# Reading an antibody interface with a Bacillus SH3 domain-containing protein

The target is an SH3 domain-containing protein from an unclassified Bacillus, with its residues written here without a prefix: MKKDVITKAGTINLGYSTASLGNGKYSVVMAATDTSKNRSSVTTTFVVKKVVKPKMGKVTVSRLNVRATTSTKSKVISTLKKNQSVTIVSTKGSWKKIKFGKATGYVSSKYIK

The starting antibody Fv has heavy (H:) and light (L:) chains, each numbered sequentially: VH: QVQLVQSGAEVKKPGSSVKVSCKASGGTISGTPVSWVRQAPGQGLEWMGWIDPYAGITNYAQKFQGRVIITADESSNTAYMELNSLKSEDTAVYYCAKPSLREYDSDDDYGYKPIDIWGQGTMVTVSS VL: DIVLTQTPLSLPVSLGDQASISCRSSQSLLDDYGDTLLHWYLQKPGQSPKLLIYKVSNRFSGVPDRFSGSGSGTDFTLKISRVEAEDLGVYFCSQDPADNPPTFGAGTKLELK

Modelled complex:
């Protein structure tokens, strides 16, 4: 909450940053009190919808199997090369779910940085 | 025991395009990349590019960038190489080749896999 | 690109001779895991290449023990202890590092005198 003394009617630019706000609908309430203790308020609303940047990972070994599920017994669907970039969708213990090209699959967390 | 069977020989005119197919049998085309390698008559081997058939990711040799299109269709178990704007210098035998999936059951999911499966080759002749 | 230089380009032999083929690379082929990614192929007339030796010295399945590979750094050798008629053809060294395009030597033609 900021308080200013305003002696003339006019436009006020407060310059709020929305960078620290999470996604959602927000209200800004401006309230003013004159010297006779009369109060008025104006509410305006805005929506914050941040674009989530994908987490990227790189393969650290010369060849890395991509599995269909989180098991070394499941089908190898692809083989990645060292320094190949992938999108990390999620991490569950020793496995990362990745997106690469038009596909998704699972890799050992050991070999992605 | 994956085998790679390629389409038959082709004769093309300069400026045209050729599309060579490479069908896997006895196993899947996916799992390891498919490379395309050519050999002009009496000459050595020249790598053209590769595809990850499952993900659709490709990598082309700089010499062929802009002229080569490598694709794969997992449902037909087939990879393709298309070479555009043919010249007489493109007369060659074209091979598809890939590493086998042998030894992928290890507890660790890393390790080098040499190219050990080659198609029979497809002769493409470019003449006026 | 890594250049592989083979010598000799033509190697005339008699059946039963020992043969030795050299491959020299323009830079080290050692990967981050201590493997040297240098391979040897034989191409018989009218056939596709067949893998003989991978990672310098490992014979591929079904390759006779008269074939041996050796070398380190940038200098590599393929030896055939006693040449048989089925060994005639063109021998290629090849490299396939994790982060560079694969390349091939120009070939060594093993042929009868």
């Amino acid at each position: 909450m900021k308080k200013d003394v305003i002696t003339k009617a006019g436009t006020i630019n407060l310059g709020y940053s929305t960078a620290s706000l999470g996604n959602g609908k927000y209200s800004v309430v401006m309230a003013a009190t004159d010297t006779s203790k009369n109060r008025s308020s104006v509410t305006t609303t805005f929506v914050v919808k941040k674009v989530v940047k994908p987490k990227m990972g790189k393969v650290t070994v010369s060849r890395l199997n991509v599995r269909a599920t989180t098991s070394t017994k499941s089908k190898v669907i692809s083989t990645l090369k060292k320094n190949q970039s992938v999108t990390i969708v999620s991490t569950k213990g020793s496995w990362k779910k990745i997106k690469f090209g038009k596909a998704t699959g699972y890799v050992s967390s050991k070999y992605i940085k | 025991q994956v085998q790679l069977v390629q389409s038959g020989a082709e004769v093309k005119k300069p400026g045209s395009s050729v599309k060579v197919s490479c069908k896997a049998s006895g196993g899947t085309i996916s799992g390891t990349p498919v490379s395309w390698v050519r050999q002009a008559p009496g000459q050595g081997l020249e790598w053209m590019g590769w595809i990850d058939p499952y993900a659709g990711i490709t990598n082309y040799a700089q010499k062929f960038q802009g002229r080569v299109i490598i694709t794969a269709d997992e449902s037909s178990n087939t990879a393709y190489m298309e070479l555009n704007s043919l010249k007489s210098e493109d007369t060659a035998v074209y091979y598809c080749a890939k590493p086998s999936l042998r030894e992928y059951d290890s507890d660790d999911d890393y390790g080098y896999k040499p190219i050990d499966i080659w198609g029979q080759g497809t002769m493409v002749t470019v003449s006026s | 690109d890594i250049v592989l230089t083979q010598t000799p380009l033509s190697l005339p032999v008699s059946l039963g001779d020992q043969a030795s083929i050299s491959c020299r690379s323009s830079q080290s082929l050692l990967d981050d895991y201590g493997d040297t990614l240098l391979h040897w192929y034989l191409q018989k007339p009218g056939q596709s290449p067949k893998l003989l030796i991978y990672k310098v010295s490992n014979r591929f399945s079904g390759v006779p023990d008269r074939f041996s590979g050796s070398g380190s750094g940038t200098d590599f050798t393929l030896k055939i202890s006693r040449v048989e008629a089925e060994d005639l053809g063109v021998y290629f060294c090849s490299q396939d590092p994790a982060d560079n395009p694969p390349t091939f030597g120009a070939g060594t033609k093993l042929e009868l005198k």

All structures and binding effects described here are predicted by computation, not measured in a laboratory.

## Step 1: H:L101D

What happens when aspartate replaces this CDR-H3 leucine?

Prediction: The modelled interface deteriorates, and the starting design remains the reference. H:L101 packs against V76 in a target loop, whereas aspartate finds no stable partner. A short, charged side chain is probably a poor match for the nonpolar valine.

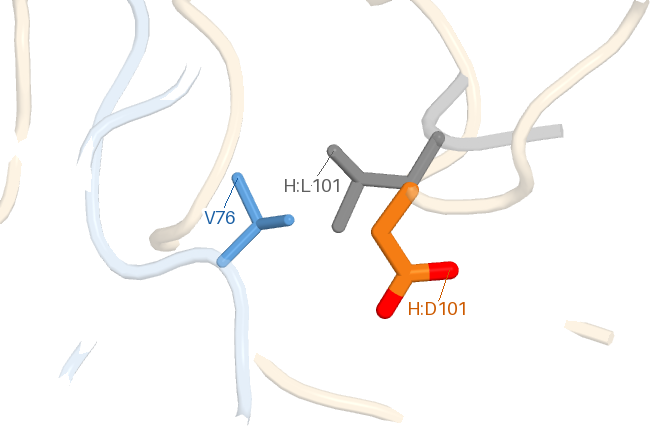
H:L101D beside target V76, with the old side chain in gray, the new one in orange and the target in blue. Dashes in these pictures mark polar contacts in a single prediction; some don't hold up in repeat predictions, and the text doesn't count them.

## Step 2: H:D52F and H:Y112G

How does the design respond to adding a ring in CDR-H2 and removing one in CDR-H3?

Prediction: Predicted binding is greatly reduced, and neither mutation is kept. No reliable pose emerges, so the new contacts are unknown. In the reference, H:D52 hydrogen-bonds to S78, which a phenylalanine side chain cannot do, while H:Y112 only grazes R63. That makes H:D52F the likelier cause, though the pair cannot prove it.

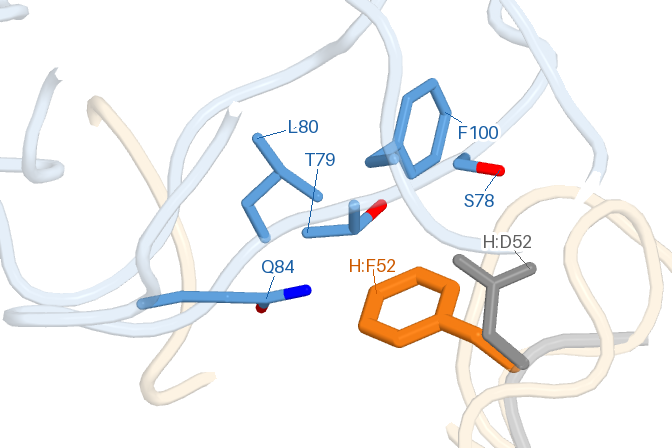
H:D52F laid onto the reference pose, with target S78, T79, L80, Q84 and F100.

## Step 3: L:L37E

What follows from exchanging a CDR-L1 leucine for glutamate?

Prediction: The modelled interface improves, making this the new reference. Leucine has no lasting target contact, but glutamate forms a salt bridge with R63. L:D96, already paired with that arginine, adds a backbone hydrogen bond to it, and L:Y33 gains packing against T60. The gain likely comes from giving the positive R63 another acidic partner.

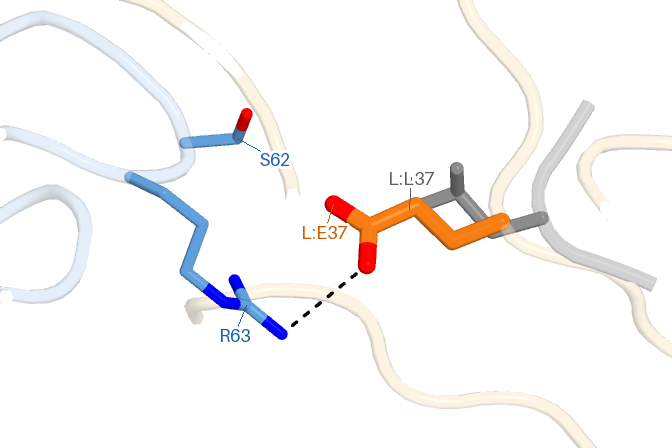
L:L37E with target S62 and R63.

## Step 4: H:Y54N and H:K113Y

What is the effect of giving up a tyrosine in CDR-H2 and introducing one in CDR-H3?

Prediction: The pair is predicted to improve binding and joins the reference. H:Y54 packs against I77 and A103; the smaller asparagine gives up A103, keeps I77 and hydrogen-bonds to S78. H:Y113 preserves the lysine's hydrogen bond to N65 and packing on T79, and also lies against R63. A neutral ring may suit that arginine better than another positive charge, but either mutation could supply the benefit.

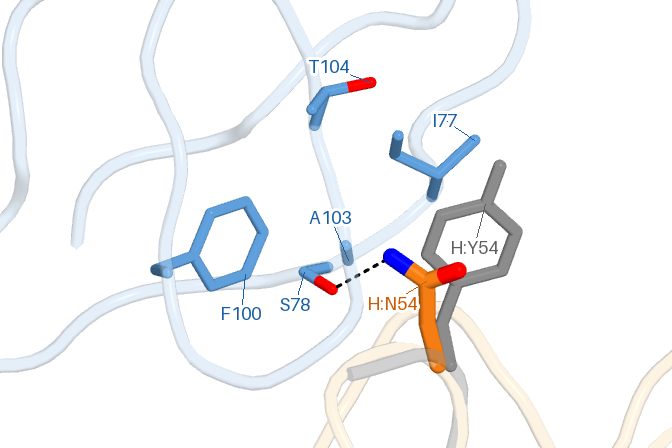
H:Y54N with target I77, S78, F100, A103 and T104.

## Step 5: H:P33E and H:Y110R

How does the design fare with a new acid in CDR-H1 and a new base in CDR-H3?

Prediction: This variant is a better predicted binder, and both mutations carry forward. Proline only brushes T79, whereas H:E33 packs against K81 and forms a salt bridge with it. H:R110 rests on V61 and Y111 just as the tyrosine does.

Nearby, H:Y112 gains packing on R63 and L:D31 a hydrogen bond to S62, while H:G111 and L:Y33 lose hydrogen bonds to the target backbone. The new charge pair is a plausible source of the gain, although it is not tested alone.

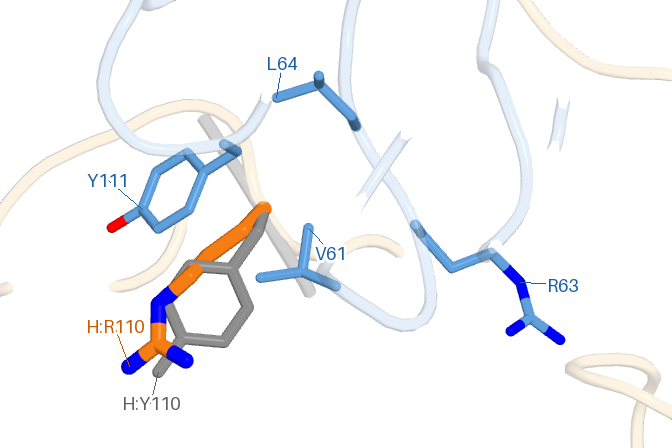
H:Y110R with target V61, R63, L64 and Y111.

## Step 6: H:D109S and H:R110G

What happens when these adjacent CDR-H3 residues become small and neutral?

Prediction: Predicted binding is reduced, so the reference stands. H:D109 holds N65 through hydrogen bonds and packing, and forms a salt bridge with R67. Serine instead takes over the arginine's place against V61 and Y111, while H:G110 scarcely reaches R63.

The loop appears to slip by a residue: H:D108 now bonds to the N65 backbone, and H:D107 replaces it at Y111. These substitute contacts apparently fail to make up for the lost ones.

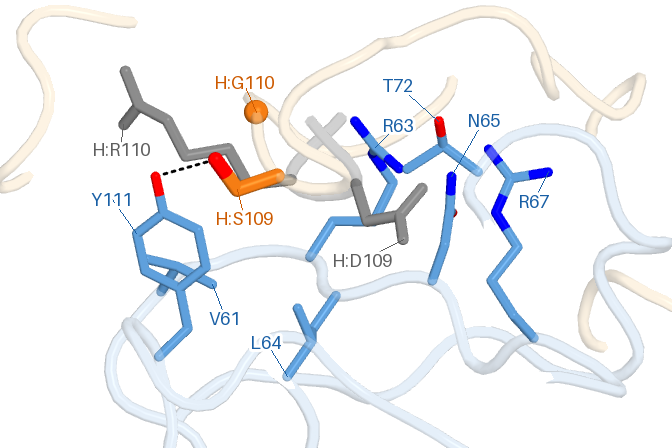
H:D109S and H:R110G with target V61, R63, L64, N65, R67, T72 and Y111.

## Step 7: H:W50T and H:D52G

What comes of shrinking these CDR-H2 side chains?

Prediction: The modelled interface deteriorates sharply, and the pair is dropped. H:W50 packs against K81 and H:D52 bonds to S78, but neither replacement holds on to the target. H:N54 also leaves I77 and S78 for F100, and H:G31 trades a hydrogen bond to T79 for one to S78. The original side chains may help position the binder along this strand, though their shares cannot be separated.

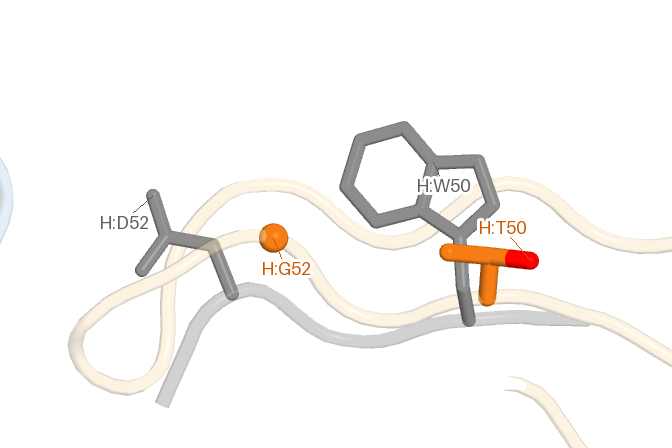
H:W50T and H:D52G with the old binder laid onto the new pose, and no target residue near enough to draw.

## Step 8: H:T32R

What does arginine do in place of this CDR-H1 threonine?

Prediction: H:T32R is predicted to improve binding and enters the reference. Threonine makes only glancing contact with T79, while arginine hydrogen-bonds to both T79 and N65. Its length and hydrogen-bond donors probably let it span these polar strand residues. H:G111 also regains its backbone bond to R63, and H:Y112 moves from R63 to S62, although the hydrogen bonds from H:D108 to Y111 and from L:D31 to S62 disappear.

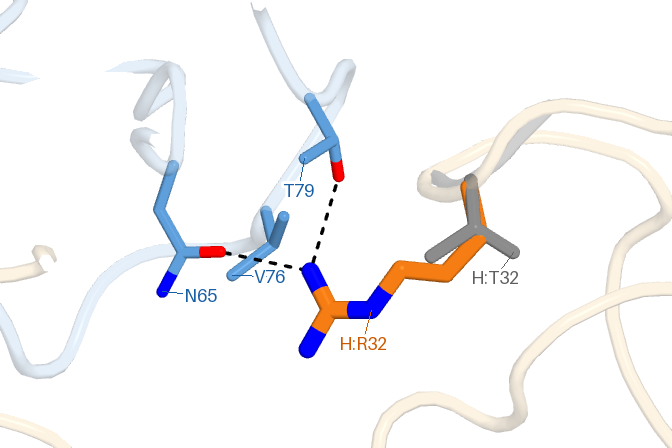
H:T32R with target N65, V76 and T79.

## Step 9: H:N54D

What is the result of turning this CDR-H2 amide into an acid?

Prediction: The variant is a far poorer predicted binder and is discarded. Its pose is too uncertain to assign contacts. H:N54 packs on I77 and hydrogen-bonds to S78 and the I77 backbone. Aspartate has a similar shape but lacks the amide's donor, and it adds negative charge near H:D52. Since tyrosine also supports a pose here, charge may matter more than size.

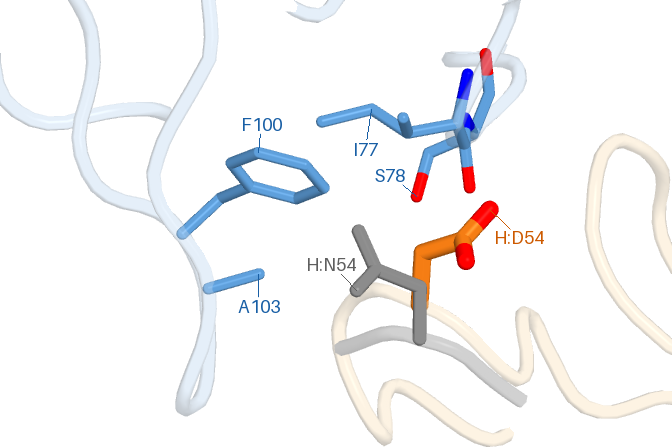
H:N54D laid onto the reference pose, with target I77, S78, F100 and A103.

## Step 10: H:L101F and H:G111L

How do larger hydrophobic residues at these CDR-H3 positions affect the design?

Prediction: Together they are predicted to impair binding, and neither is retained. Phenylalanine loses the leucine's packing on V76. H:L111 loses the glycine's backbone bond to R63 and merely skims N65. The H:D108 salt bridge with K110 also goes, as does packing by H:Y112 and H:Y113 on S62 and R63. The added bulk may distort the loop, with either mutation possibly responsible.

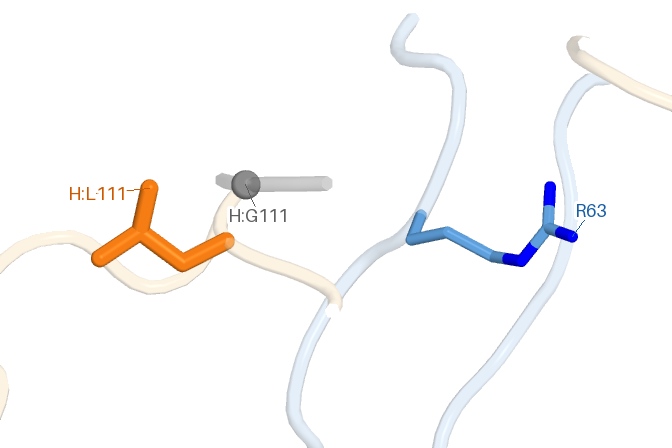
H:G111L with target R63.

## Step 11: H:S30G and L:P97N

What follows from altering a CDR-H1 serine and a CDR-L3 proline?

Prediction: Predicted binding is essentially unchanged, and the reference is kept. H:S30 only brushes I77, and glycine makes no lasting contact. Neither proline nor asparagine at L:97 engages the target. The neighbouring L:A98 loses its packing on K81 at little apparent cost, suggesting that these positions are peripheral.

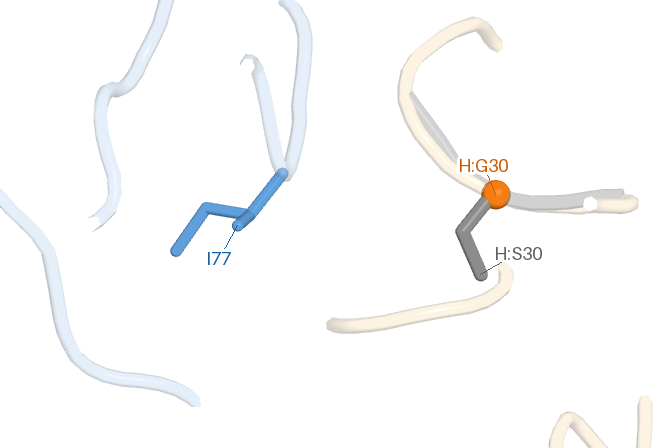
H:S30G with target I77.

## Step 12: H:S30V and H:D108V

What happens with valine at these CDR-H1 and CDR-H3 positions?

Prediction: The modelled interface deteriorates, so both mutations are set aside. H:V30, like serine, hardly meets the target. H:D108 forms a salt bridge with K110 and packs on Y111; valine instead packs on T72 and bonds through its backbone to N65 and R67. H:D109 shifts toward S108 and Y111, losing a hydrogen bond to N65 and its packing on N65 and R67. This rearrangement points to H:D108V, without isolating it.

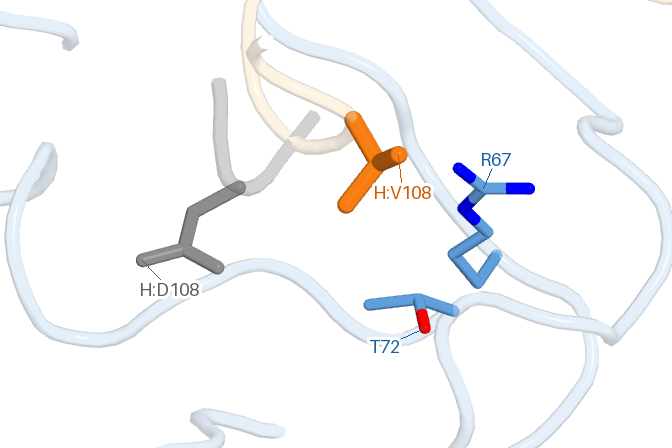
H:D108V with the old binder laid onto the new pose, and target R67 and T72.

## Step 13: H:D52N

How does the design respond when this CDR-H2 acid becomes an amide?

Prediction: Predicted binding is severely reduced, and H:D52 stays. The variant has no dependable pose. Asparagine could in principle still hydrogen-bond to S78, so that contact alone does not explain the result. With the phenylalanine and glycine variants also faring badly, the carboxylate itself seems important, perhaps as a stronger acceptor or as a support for the loop.

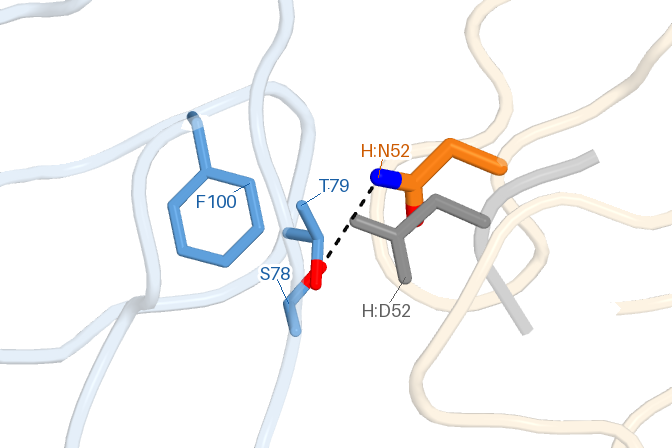
H:D52N with target S78, T79 and F100.

## Step 14: H:Y112P and L:Y33M

What is the effect of replacing a tyrosine in each of CDR-H3 and CDR-L1?

Prediction: The modelled interface is about as good as before, and the reference keeps its tyrosines. Proline gives up the packing of H:Y112 on S62, while L:M33 preserves the contact with V61. H:D108 gains a hydrogen bond to Y111, and H:Y113 gains packing on N65. Neither ring appears essential, although opposing effects could cancel.

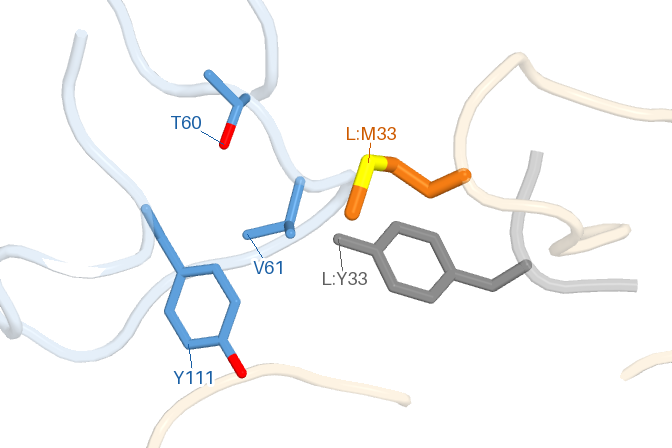
L:Y33M with target T60, V61 and Y111.

## Step 15: H:Y113R

What does arginine do in place of this CDR-H3 tyrosine?

Prediction: H:Y113R makes a poorer predicted binder and is not adopted. Tyrosine packs on R63 and T79 and hydrogen-bonds to N65, whereas arginine only grazes R63. H:G111 and H:N54 also lose bonds to the target backbone, and H:E33 loses packing on K81. Repulsion from R63 may contribute, but the original lysine does reach N65 and T79, so shape probably matters too.

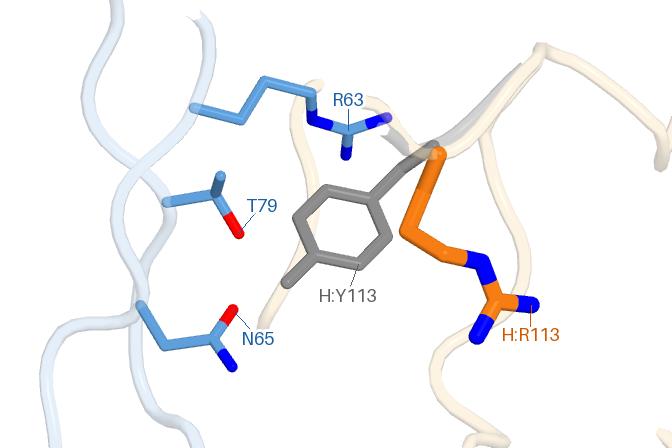
H:Y113R with target R63, N65 and T79.

## Step 16: H:A55P

What happens when proline replaces this CDR-H2 alanine?

Prediction: The mutation is predicted to impair binding greatly, and alanine is retained. H:A55 packs on F100 and forms a backbone hydrogen bond with K102. Proline does neither, only brushing Q84 and G101. H:N54 loses its packing on I77 and bond to S78, and H:G31 its backbone bond to I77. Proline's rigid ring and missing backbone NH probably disrupt the loop's fit.

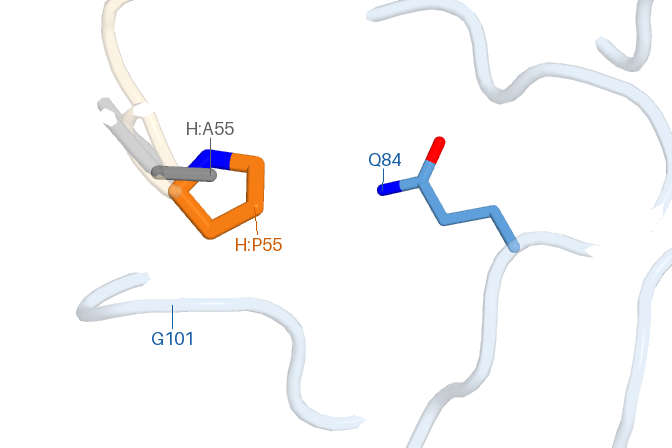
H:A55P with the old binder laid onto the new pose, and target Q84 and G101.

## Step 17: L:Y33E

How does glutamate fare at this CDR-L1 position?

Prediction: There is no appreciable change in predicted binding, and the reference stays. Glutamate packs on V61 as tyrosine does and adds a hydrogen bond to the S62 backbone. That bond may simply offset the cost of placing a charge by valine. Tyrosine, methionine and glutamate all reach V61, suggesting a permissive position.

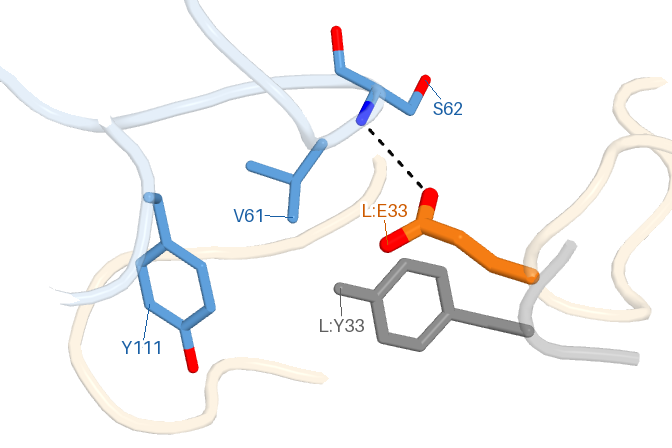
L:Y33E with target V61, S62 and Y111.

## The final design

The best design is the reference from step 8, which carries H:T32R, H:P33E, H:Y54N, H:Y110R, H:K113Y and L:L37E. It is a far better predicted binder than the starting design, and its interface is modelled with confidence.

Its sequence is: VH: QVQLVQSGAEVKKPGSSVKVSCKASGGTISGREVSWVRQAPGQGLEWMGWIDPNAGITNYAQKFQGRVIITADESSNTAYMELNSLKSEDTAVYYCAKPSLREYDSDDDRGYYPIDIWGQGTMVTVSS VL: DIVLTQTPLSLPVSLGDQASISCRSSQSLLDDYGDTELHWYLQKPGQSPKLLIYKVSNRFSGVPDRFSGSGSGTDFTLKISRVEAEDLGVYFCSQDPADNPPTFGAGTKLELK

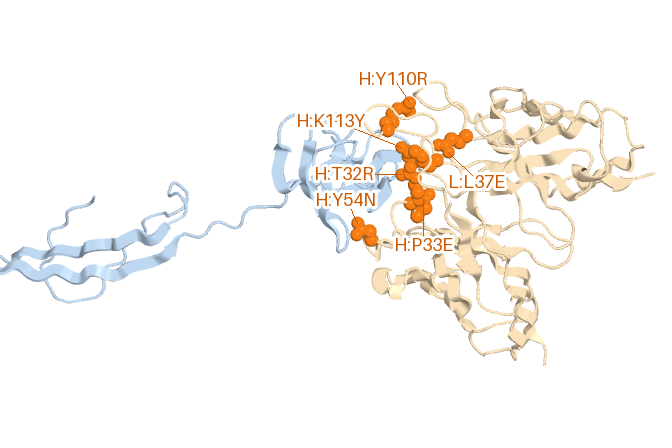
The final complex, with the target in pale blue, the binder in pale orange and side chains that differ from the start as orange spheres.

## What this target wants from a binder

The predictions favor a precise fit along the target strand from I77 to T79 and beside F100. H:G31 supplies backbone hydrogen bonds, aspartate at H:52 and neutral asparagine at H:54 engage S78, and a small alanine at H:55 meets F100 and the K102 backbone. Nonpolar packing comes from H:I57 on F100, H:W50 on K81 and H:L101 on V76.

They also favor acids facing the target's basic residues: L:E37 and L:D96 at R63, H:E33 at K81, L:D32 at K82, H:D109 at R67 and H:D108 at K110. Between N65 and T79, the preferred side chains are long hydrogen-bonders, arginine at H:32 and tyrosine at H:113. Glycine at H:111 bonds to the R63 backbone, and a long side chain at H:110 covers V61 and Y111. Several of these preferences rest on paired mutations or on contacts alone.

The predictions argue most strongly against replacing H:D52, or placing aspartate at H:54 or proline at H:55. They also disfavor aspartate at H:101, arginine at H:113, and the paired changes that remove the CDR-H3 acids or add bulk at H:101 and H:111. H:30, H:112, L:33 and L:97 appear to leave the most room for variation.